# Mutating a minibinder against an Escherichia coli FCD domain-containing protein

The starting design is a helical minibinder of 94 residues, modelled against a largely helical face of an FCD domain-containing protein from Escherichia coli. All structures and changes in binding described here are computed, not measured.

Target sequence: MKDFERLRIFFETNLVRYAAKNATPEDIHRLEKVLSIHHNSLRTPEVYAQYDIEFHSILADIPDNKVLKTIHSAFSEWLIMAKPLEKNKMTYENNKKTHQQHIEILTAIKEHDCDKAEQLMYNHLYKRIEAS

Starting design: NKKEELKEKQKEVLKFFKLLKNFLKAYLKDPEGFGDYFKKMAENIDDDDVKDFLKFFYPKFKDKDYKKDNKKMFKKAKKLIDALDAIEKFLFKQ

Here is the predicted structure of the unmutated complex.
Amino acid sequence: MKDFERLRIFFETNLVRYAAKNATPEDIHRLEKVLSIHHNSLRTPEVYAQYDIEFHSILADIPDNKVLKTIHSAFSEWLIMAKPLEKNKMTYENNKKTHQQHIEILTAIKEHDCDKAEQLMYNHLYKRIEAS
Amino acid sequence: NKKEELKEKQKEVLKFFKLLKNFLKAYLKDPEGFGDYFKKMAENIDDDDVKDFLKFFYPKFKDKDYKKDNKKMFKKAKKLIDALDAIEKFLFKQ
Repeated sequence: MKDFERLRIFFETNLVRYAAKNATPEDIHRLEKVLSIHHNSLRTPEVYAQYDIEFHSILADIPDNKVLKTIHSAFSEWLIMAKPLEKNKMTYENNKKTHQQHIEILTAIKEHDCDKAEQLMYNHLYKRIEAS
Repeated sequence: NKKEELKEKQKEVLKFFKLLKNFLKAYLKDPEGFGDYFKKMAENIDDDDVKDFLKFFYPKFKDKDYKKDNKKMFKKAKKLIDALDAIEKFLFKQ
């Protein structure tokens, strides 16, 4: 798991920098829609887990690159397989923190602040390693 | 057959991880010459998606500011190679 999360941090921080520079209004609307559903699911672990993954999947789609899509698709399948085993760690309090972190990341993307988005994504993913 | 589809996806991901490992190893071998090496390598890649995938990571390894932090980038590259090797072993022990 630590090796997977180390690779995920490397890929996801680069993806979020790209998004801060290149995300279209349509990309932003997709992210906002997912966060709205994510917020409404804080007490429903299965739904929350699905839309948590979807937020990161939208970021991976922004470069429109087949190799990046394939790598992220494999990561997503691995995350889905792991989420049922970690259901007891998906408390309302933890989900609320994760949701707030996603809001902050999207805000940095909308501000076109690549360095801030990268740091926020790094902190978001690093804290999940500590919590496991 | 979902099991075969997963194995095919894993095979593709491993090909892309080998390319990334070679990218990182080239950096470790000659960090100061990496920029010239990467330009020549990219010109010889026919697949635009593969070329763009490697270019996606290139700025972190070519930026002049990274030359001042070569020790940190060297350590990061080694850790990434180790992680890629470990994931490869995990995915294909089945």

On binder helix 1, Lys9 forms a hydrogen bond to target Ser73 and a salt bridge with target Glu77, while Val13 and Phe16 rest on target Thr70 and Ile71. Helix 3 lays Phe53, Phe56 and Phe57 across a mostly hydrophobic patch that includes target Phe10, Phe11, Asn14, Tyr18 and Leu68. In the next loop, Lys60 pairs with target Glu118. Helix 4 covers target Asp3, Phe4, Leu7 and Trp78.

Each candidate is built on and compared with the baseline, the best design so far. Residues belong to the binder unless marked as the target's.

## Lys9Phe, Glu12Leu, Phe16Ser, Lys60Met

With phenylalanine in place of Lys9, leucine in place of Glu12, serine in place of Phe16 and methionine in place of Lys60, predicted affinity falls sharply. No reliable pose emerges. Losing the lysine salt bridges and the ring that covers target Val67 and Ile71 could each contribute.

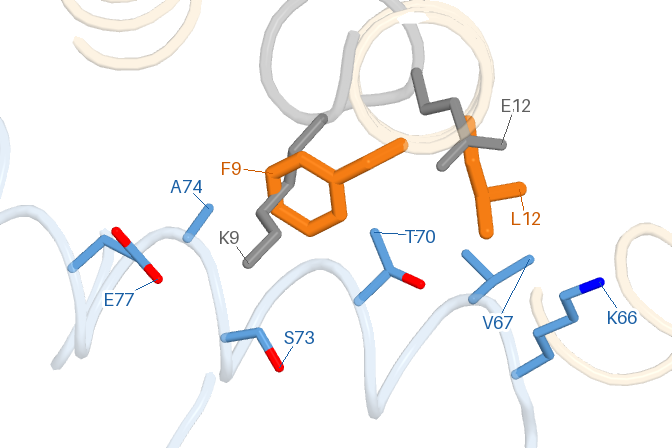
Lys9Phe and Glu12Leu near target Thr70, Ser73 and Glu77, with old side chains gray, new ones orange and target residues blue. Throughout, dashed lines are the polar contacts of just the one model drawn; a bond that most other predictions lack is treated as absent in the text.

## Lys76Glu, Ile87Val

Glutamate in place of Lys76 and valine in place of Ile87 make a better predicted binder. On helix 4, position 76 has no lasting target contact either way. The shorter valine keeps target Asp3, Phe4 and Leu7 but releases target Trp78, while Phe17 gains target Leu7. These small shifts do not clearly explain the gain. Both mutations carry forward.

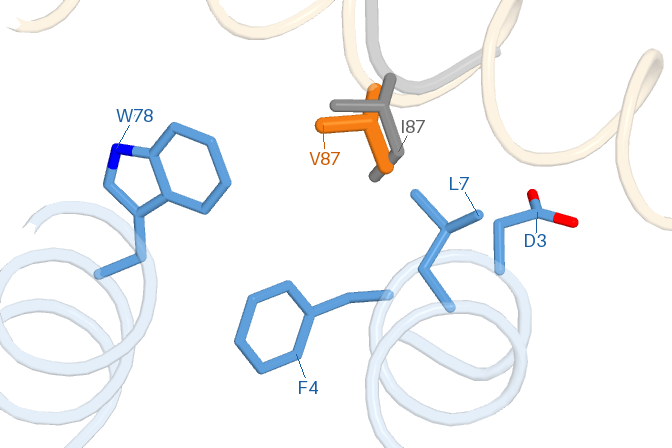
Ile87Val among target Asp3, Phe4, Leu7 and Trp78.

## Leu6Ile, Lys9Glu, Glu12Lys, Phe16Met

The candidate with isoleucine in place of Leu6, glutamate in place of Lys9, lysine in place of Glu12 and methionine in place of Phe16 heavily underperforms in silico. Its placement is uncertain. One plausible cause is the charge reversal at position 9, which would turn attraction to target Glu77 into repulsion.

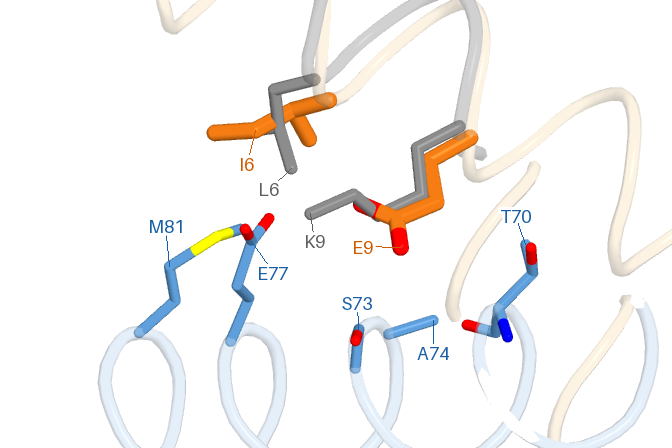
Lys9Glu and Leu6Ile near target Ser73, Glu77 and Met81.

## Lys15Tyr, Leu28Ile, Phe57Met, Leu84Ile

For tyrosine in place of Lys15, isoleucine in place of Leu28, methionine in place of Phe57 and isoleucine in place of Leu84, the predicted effect is negative. Phe57 spans target Phe10, Phe11 and Asn14, whereas methionine here reaches only the first. Asp49 also loses its hydrogen bond to the backbone of target Lys66, so helix 3 may sit less snugly. Position 84 keeps target Leu7, and positions 15 and 28 stay off the interface.

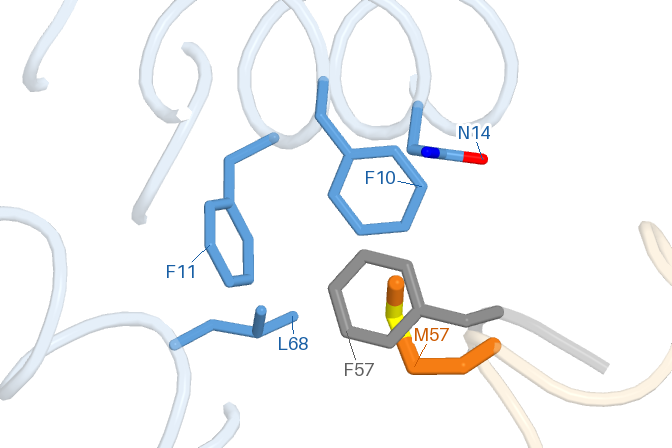
Phe57Met beside target Phe10, Phe11 and Asn14.

## Lys9Asn, Phe57Lys

Asparagine in place of Lys9 and lysine in place of Phe57 give a far poorer predicted binder, with no dependable pose. Asparagine cannot form the salt bridge to target Glu77, and lysine would bring a charge against target Phe10 and Phe11. Either could be costly.

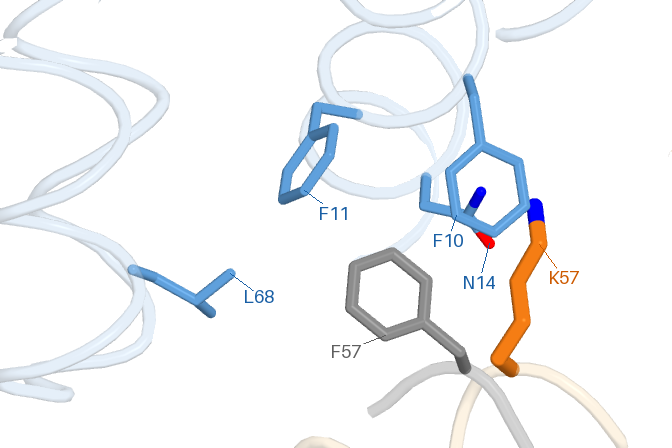
Phe57Lys, laid onto the earlier design's pose, near target Phe10, Phe11 and Asn14.

## Leu6Arg, Phe56Ile, Phe57Met, Ala83Ser

With arginine in place of Leu6, isoleucine in place of Phe56, methionine in place of Phe57 and serine in place of Ala83, predicted affinity rises. The serine hydroxyl adds a hydrogen bond to target Asp3. Ile56 trades target Leu15 for target Pro63, and Arg6 only grazes target Glu77, which leucine lay against.

This time Met57 retains target Phe10, Phe11 and Asn14, adding a backbone hydrogen bond to the last. A smaller neighbour at position 56 may let it settle differently, though no mutation is isolated. All four join the baseline.

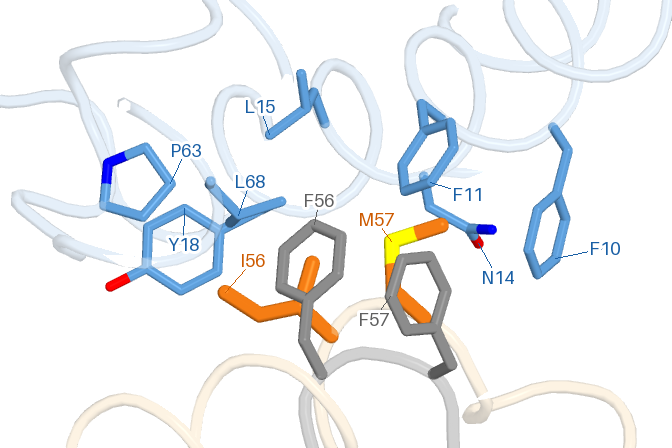
Phe56Ile and Phe57Met against target Phe10, Phe11, Asn14, Tyr18 and Pro63.

## Glu12Arg, Leu20Phe, Tyr58Glu, Phe61Tyr

A candidate carrying arginine in place of Glu12, phenylalanine in place of Leu20, glutamate in place of Tyr58 and tyrosine in place of Phe61 underperforms in silico. Position 20 moves from target Phe11 to target Phe10, which loop positions 58 and 61 stop brushing. Position 12 still skims target Thr70. The contacts offer no clear cause.

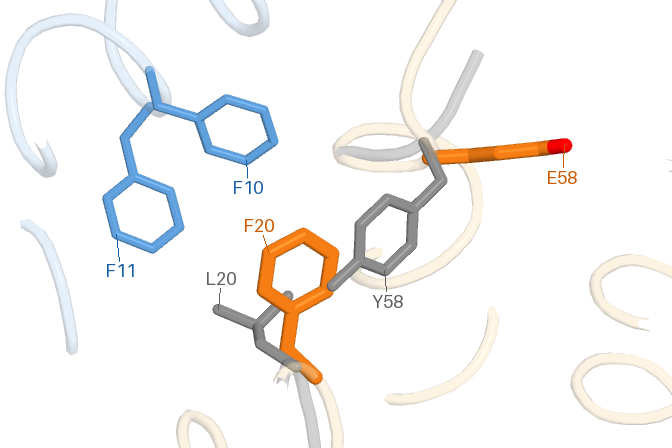
Leu20Phe and Tyr58Glu near target Phe10 and Phe11.

## Phe16Tyr, Phe17Leu, Asp52Gln, Phe53Met

For tyrosine in place of Phe16, leucine in place of Phe17, glutamine in place of Asp52 and methionine in place of Phe53, the predicted effect is positive. Asp52 hardly reaches target Asn65, but the longer, neutral glutamine hydrogen-bonds to both that residue and target Tyr18.

Hydrophobic contact shrinks: Leu17 leaves the interface, Met53 keeps only target Val67 and Leu68, and Tyr16 only target Val67 and Ile71. The new polar bonds may outweigh these losses. The whole set carries forward.

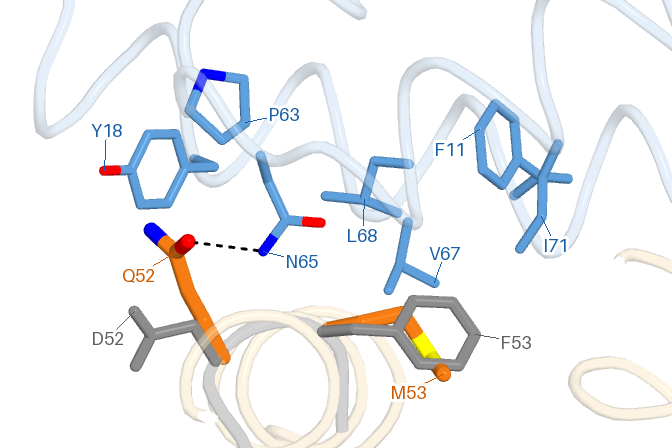
Phe53Met and Asp52Gln beside target Tyr18, Asn65, Val67 and Leu68.

## Val13Ala, Ile56Phe, Lys60Val, Leu80Gln

Alanine in place of Val13, phenylalanine in place of Ile56, valine in place of Lys60 and glutamine in place of Leu80 yield a much poorer predicted binder. Positions 13 and 80 keep their partners, and Phe56 exchanges target Pro63 for target Leu15 and Leu68. The salt bridge to target Glu118 disappears, as do the bonds from Lys9 to target Ser73 and Glu77. Broader packing apparently does not compensate.

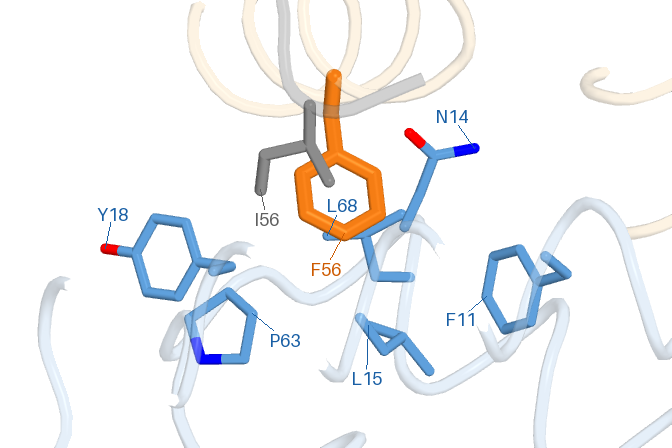
Ile56Phe among target Leu15, Tyr18, Pro63 and Leu68.

## Ile56Phe, Tyr58Arg, Ser83Leu, Ala86Gln

With phenylalanine in place of Ile56, arginine in place of Tyr58, leucine in place of Ser83 and glutamine in place of Ala86, predicted affinity falls steeply. Leucine cannot make the hydrogen bonds that Ser83 now offers target Asp3 and Arg6. Arg58 leaves target Phe10, Gln86 loosens from target Asp3, and Phe56 again misses target Pro63. Met57 also loses its backbone bond, so weakened polar anchoring is a reasonable explanation.

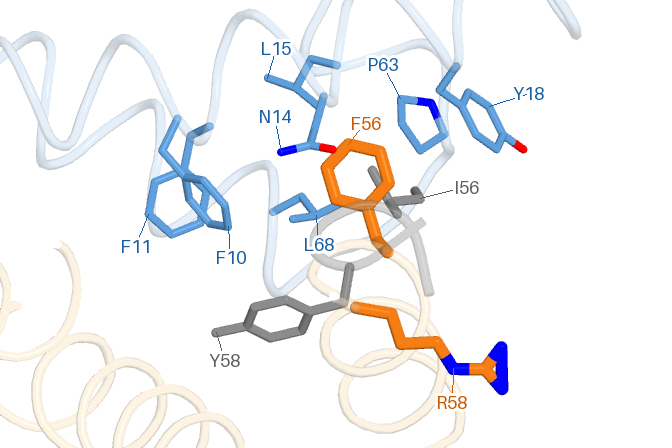
Ile56Phe and Tyr58Arg near target Phe10, Asn14 and Tyr18.

## Gln52Phe, Met57Tyr

Phenylalanine in place of Gln52 and tyrosine in place of Met57 have a strongly negative predicted effect. Phe52 spreads over target Tyr18, Pro63, Asn65 and Leu68 but lacks glutamine's hydrogen bonds. Tyr57 keeps methionine's neighbours without the backbone bond to target Asn14. Aromatic bulk seems a poor substitute for these bonds.

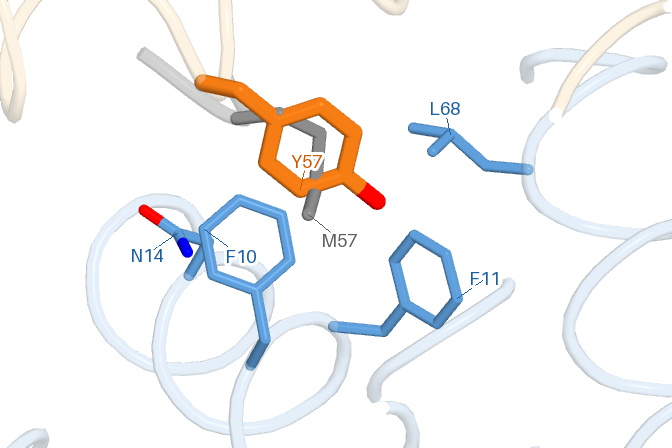
Met57Tyr beside target Phe10, Phe11 and Asn14.

## Val50Tyr, Ile56Leu

With tyrosine in place of Val50 and leucine in place of Ile56, the candidate underperforms in silico by a wide margin. Position 50 only grazes target Val67 in either form. Leu56 loses target Pro63, and Met57 loses its backbone bond to target Asn14. Isoleucine's branch near the backbone may fit better, although the bulky tyrosine could also be responsible.

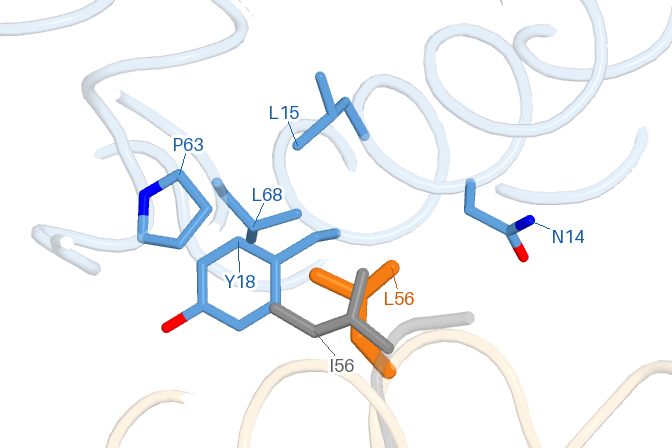
Ile56Leu near target Asn14, Tyr18 and Pro63.

## Val50Glu, Ile56Glu, Tyr58Asn, Lys60Met

Glutamate in place of both Val50 and Ile56, asparagine in place of Tyr58 and methionine in place of Lys60 produce a far poorer predicted binder. Glu56 holds only target Tyr18, Asn58 leaves target Phe10, and Met60 cannot pair with target Glu118. New charge beside a hydrophobic patch probably compounds the lost salt bridge.

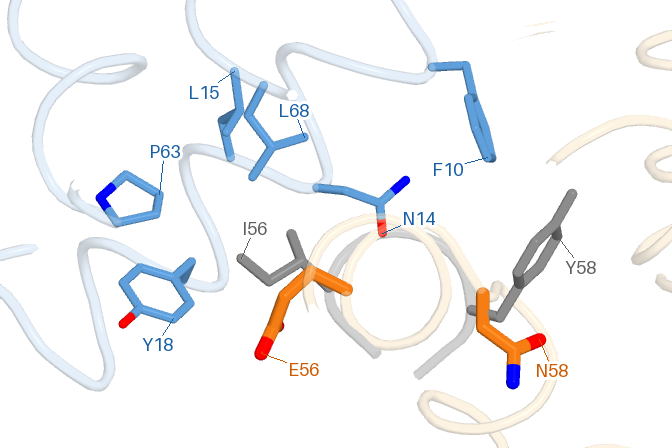
Ile56Glu and Tyr58Asn near target Phe10, Asn14 and Tyr18.

## Lys15Asp, Lys55Glu

Aspartate in place of Lys15 and glutamate in place of Lys55 leave predicted affinity about level. Neither position engages the target before or after, which likely explains why charge reversal is tolerated. The baseline stands.

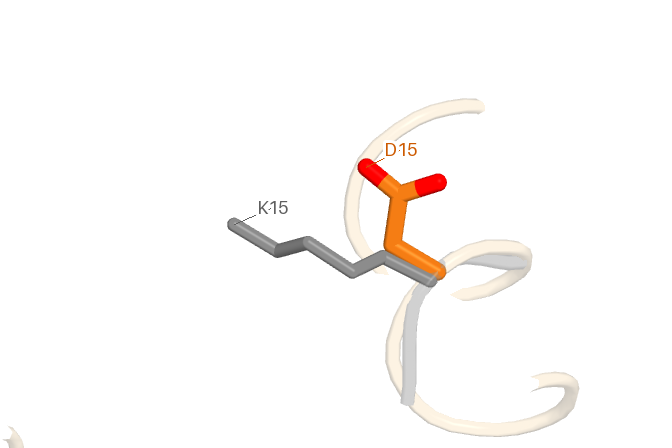
Lys15Asp, with no target residue close enough to draw.

## Glu12Ala, Asn22Gly, Leu24Phe, Tyr58Met

For alanine in place of Glu12, glycine in place of Asn22, phenylalanine in place of Leu24 and methionine in place of Tyr58, the predicted effect is roughly neutral. Phe24 picks up target Phe10 as position 58 releases it, perhaps an even trade. Ala12 and Gly22 lie off the interface. The mutations are not kept.

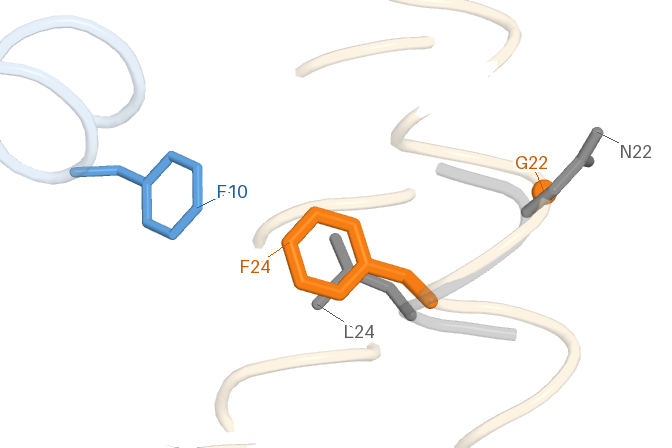
Leu24Phe and Asn22Gly with target Phe10.

## Lys60Arg, Val87Arg, Phe90Leu, Leu91His

With arginine in place of both Lys60 and Val87, leucine in place of Phe90 and histidine in place of Leu91, predicted affinity falls. The binder shifts, though Arg60 preserves the salt bridge to target Glu118. Arg87 abandons target Asp3, Phe4, Leu7 and Trp78 for target Met81, and His91 also loses target Trp78. The polar replacements plausibly loosen this hydrophobic end of helix 4.

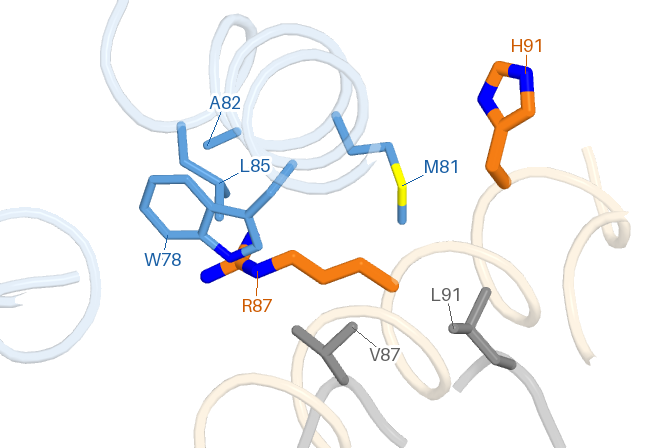
Val87Arg and Leu91His near target Trp78 and Met81, with the old binder laid onto the new pose.

## The accumulated mutations

The best design overall carries Leu6Arg, Phe16Tyr, Phe17Leu, Asp52Gln, Phe53Met, Phe56Ile, Phe57Met, Lys76Glu, Ala83Ser and Ile87Val. It is a far better predicted binder than the start, with a confidently modelled interface.

Final design: NKKEERKEKQKEVLKYLKLLKNFLKAYLKDPEGFGDYFKKMAENIDDDDVKQMLKIMYPKFKDKDYKKDNKKMFKEAKKLIDSLDAVEKFLFKQ

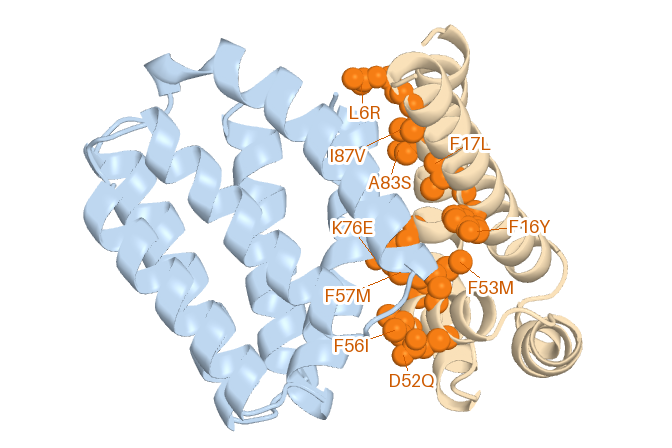
The final complex, with the target pale blue, the binder pale orange and side chains that differ from the start as orange spheres.

## What this target wants

The predictions favor moderately sized hydrophobic side chains bordered by polar anchors, although grouped mutations make each individual preference an inference. On helix 3, they favor Met53 against target Val67 and Leu68, Ile56 against target Tyr18 and Pro63, and Met57 across target Phe10, Phe11 and Asn14. On helix 4, nonpolar Leu80, Leu84, Val87 and Leu91 together cover target Phe4, Leu7, Phe10 and Trp78.

Around this packing, the predictions favor positive charge at positions 9 and 60 for target Glu77 and Glu118, an amide at 52 for target Tyr18 and Asn65, and a small hydroxyl at 83 for target Asp3 and Arg6. They disfavor removing those anchors, placing charge at 56, 57 or 87, and adding aromatic bulk at 52, 56 or 57, even where a larger ring touches more of the target.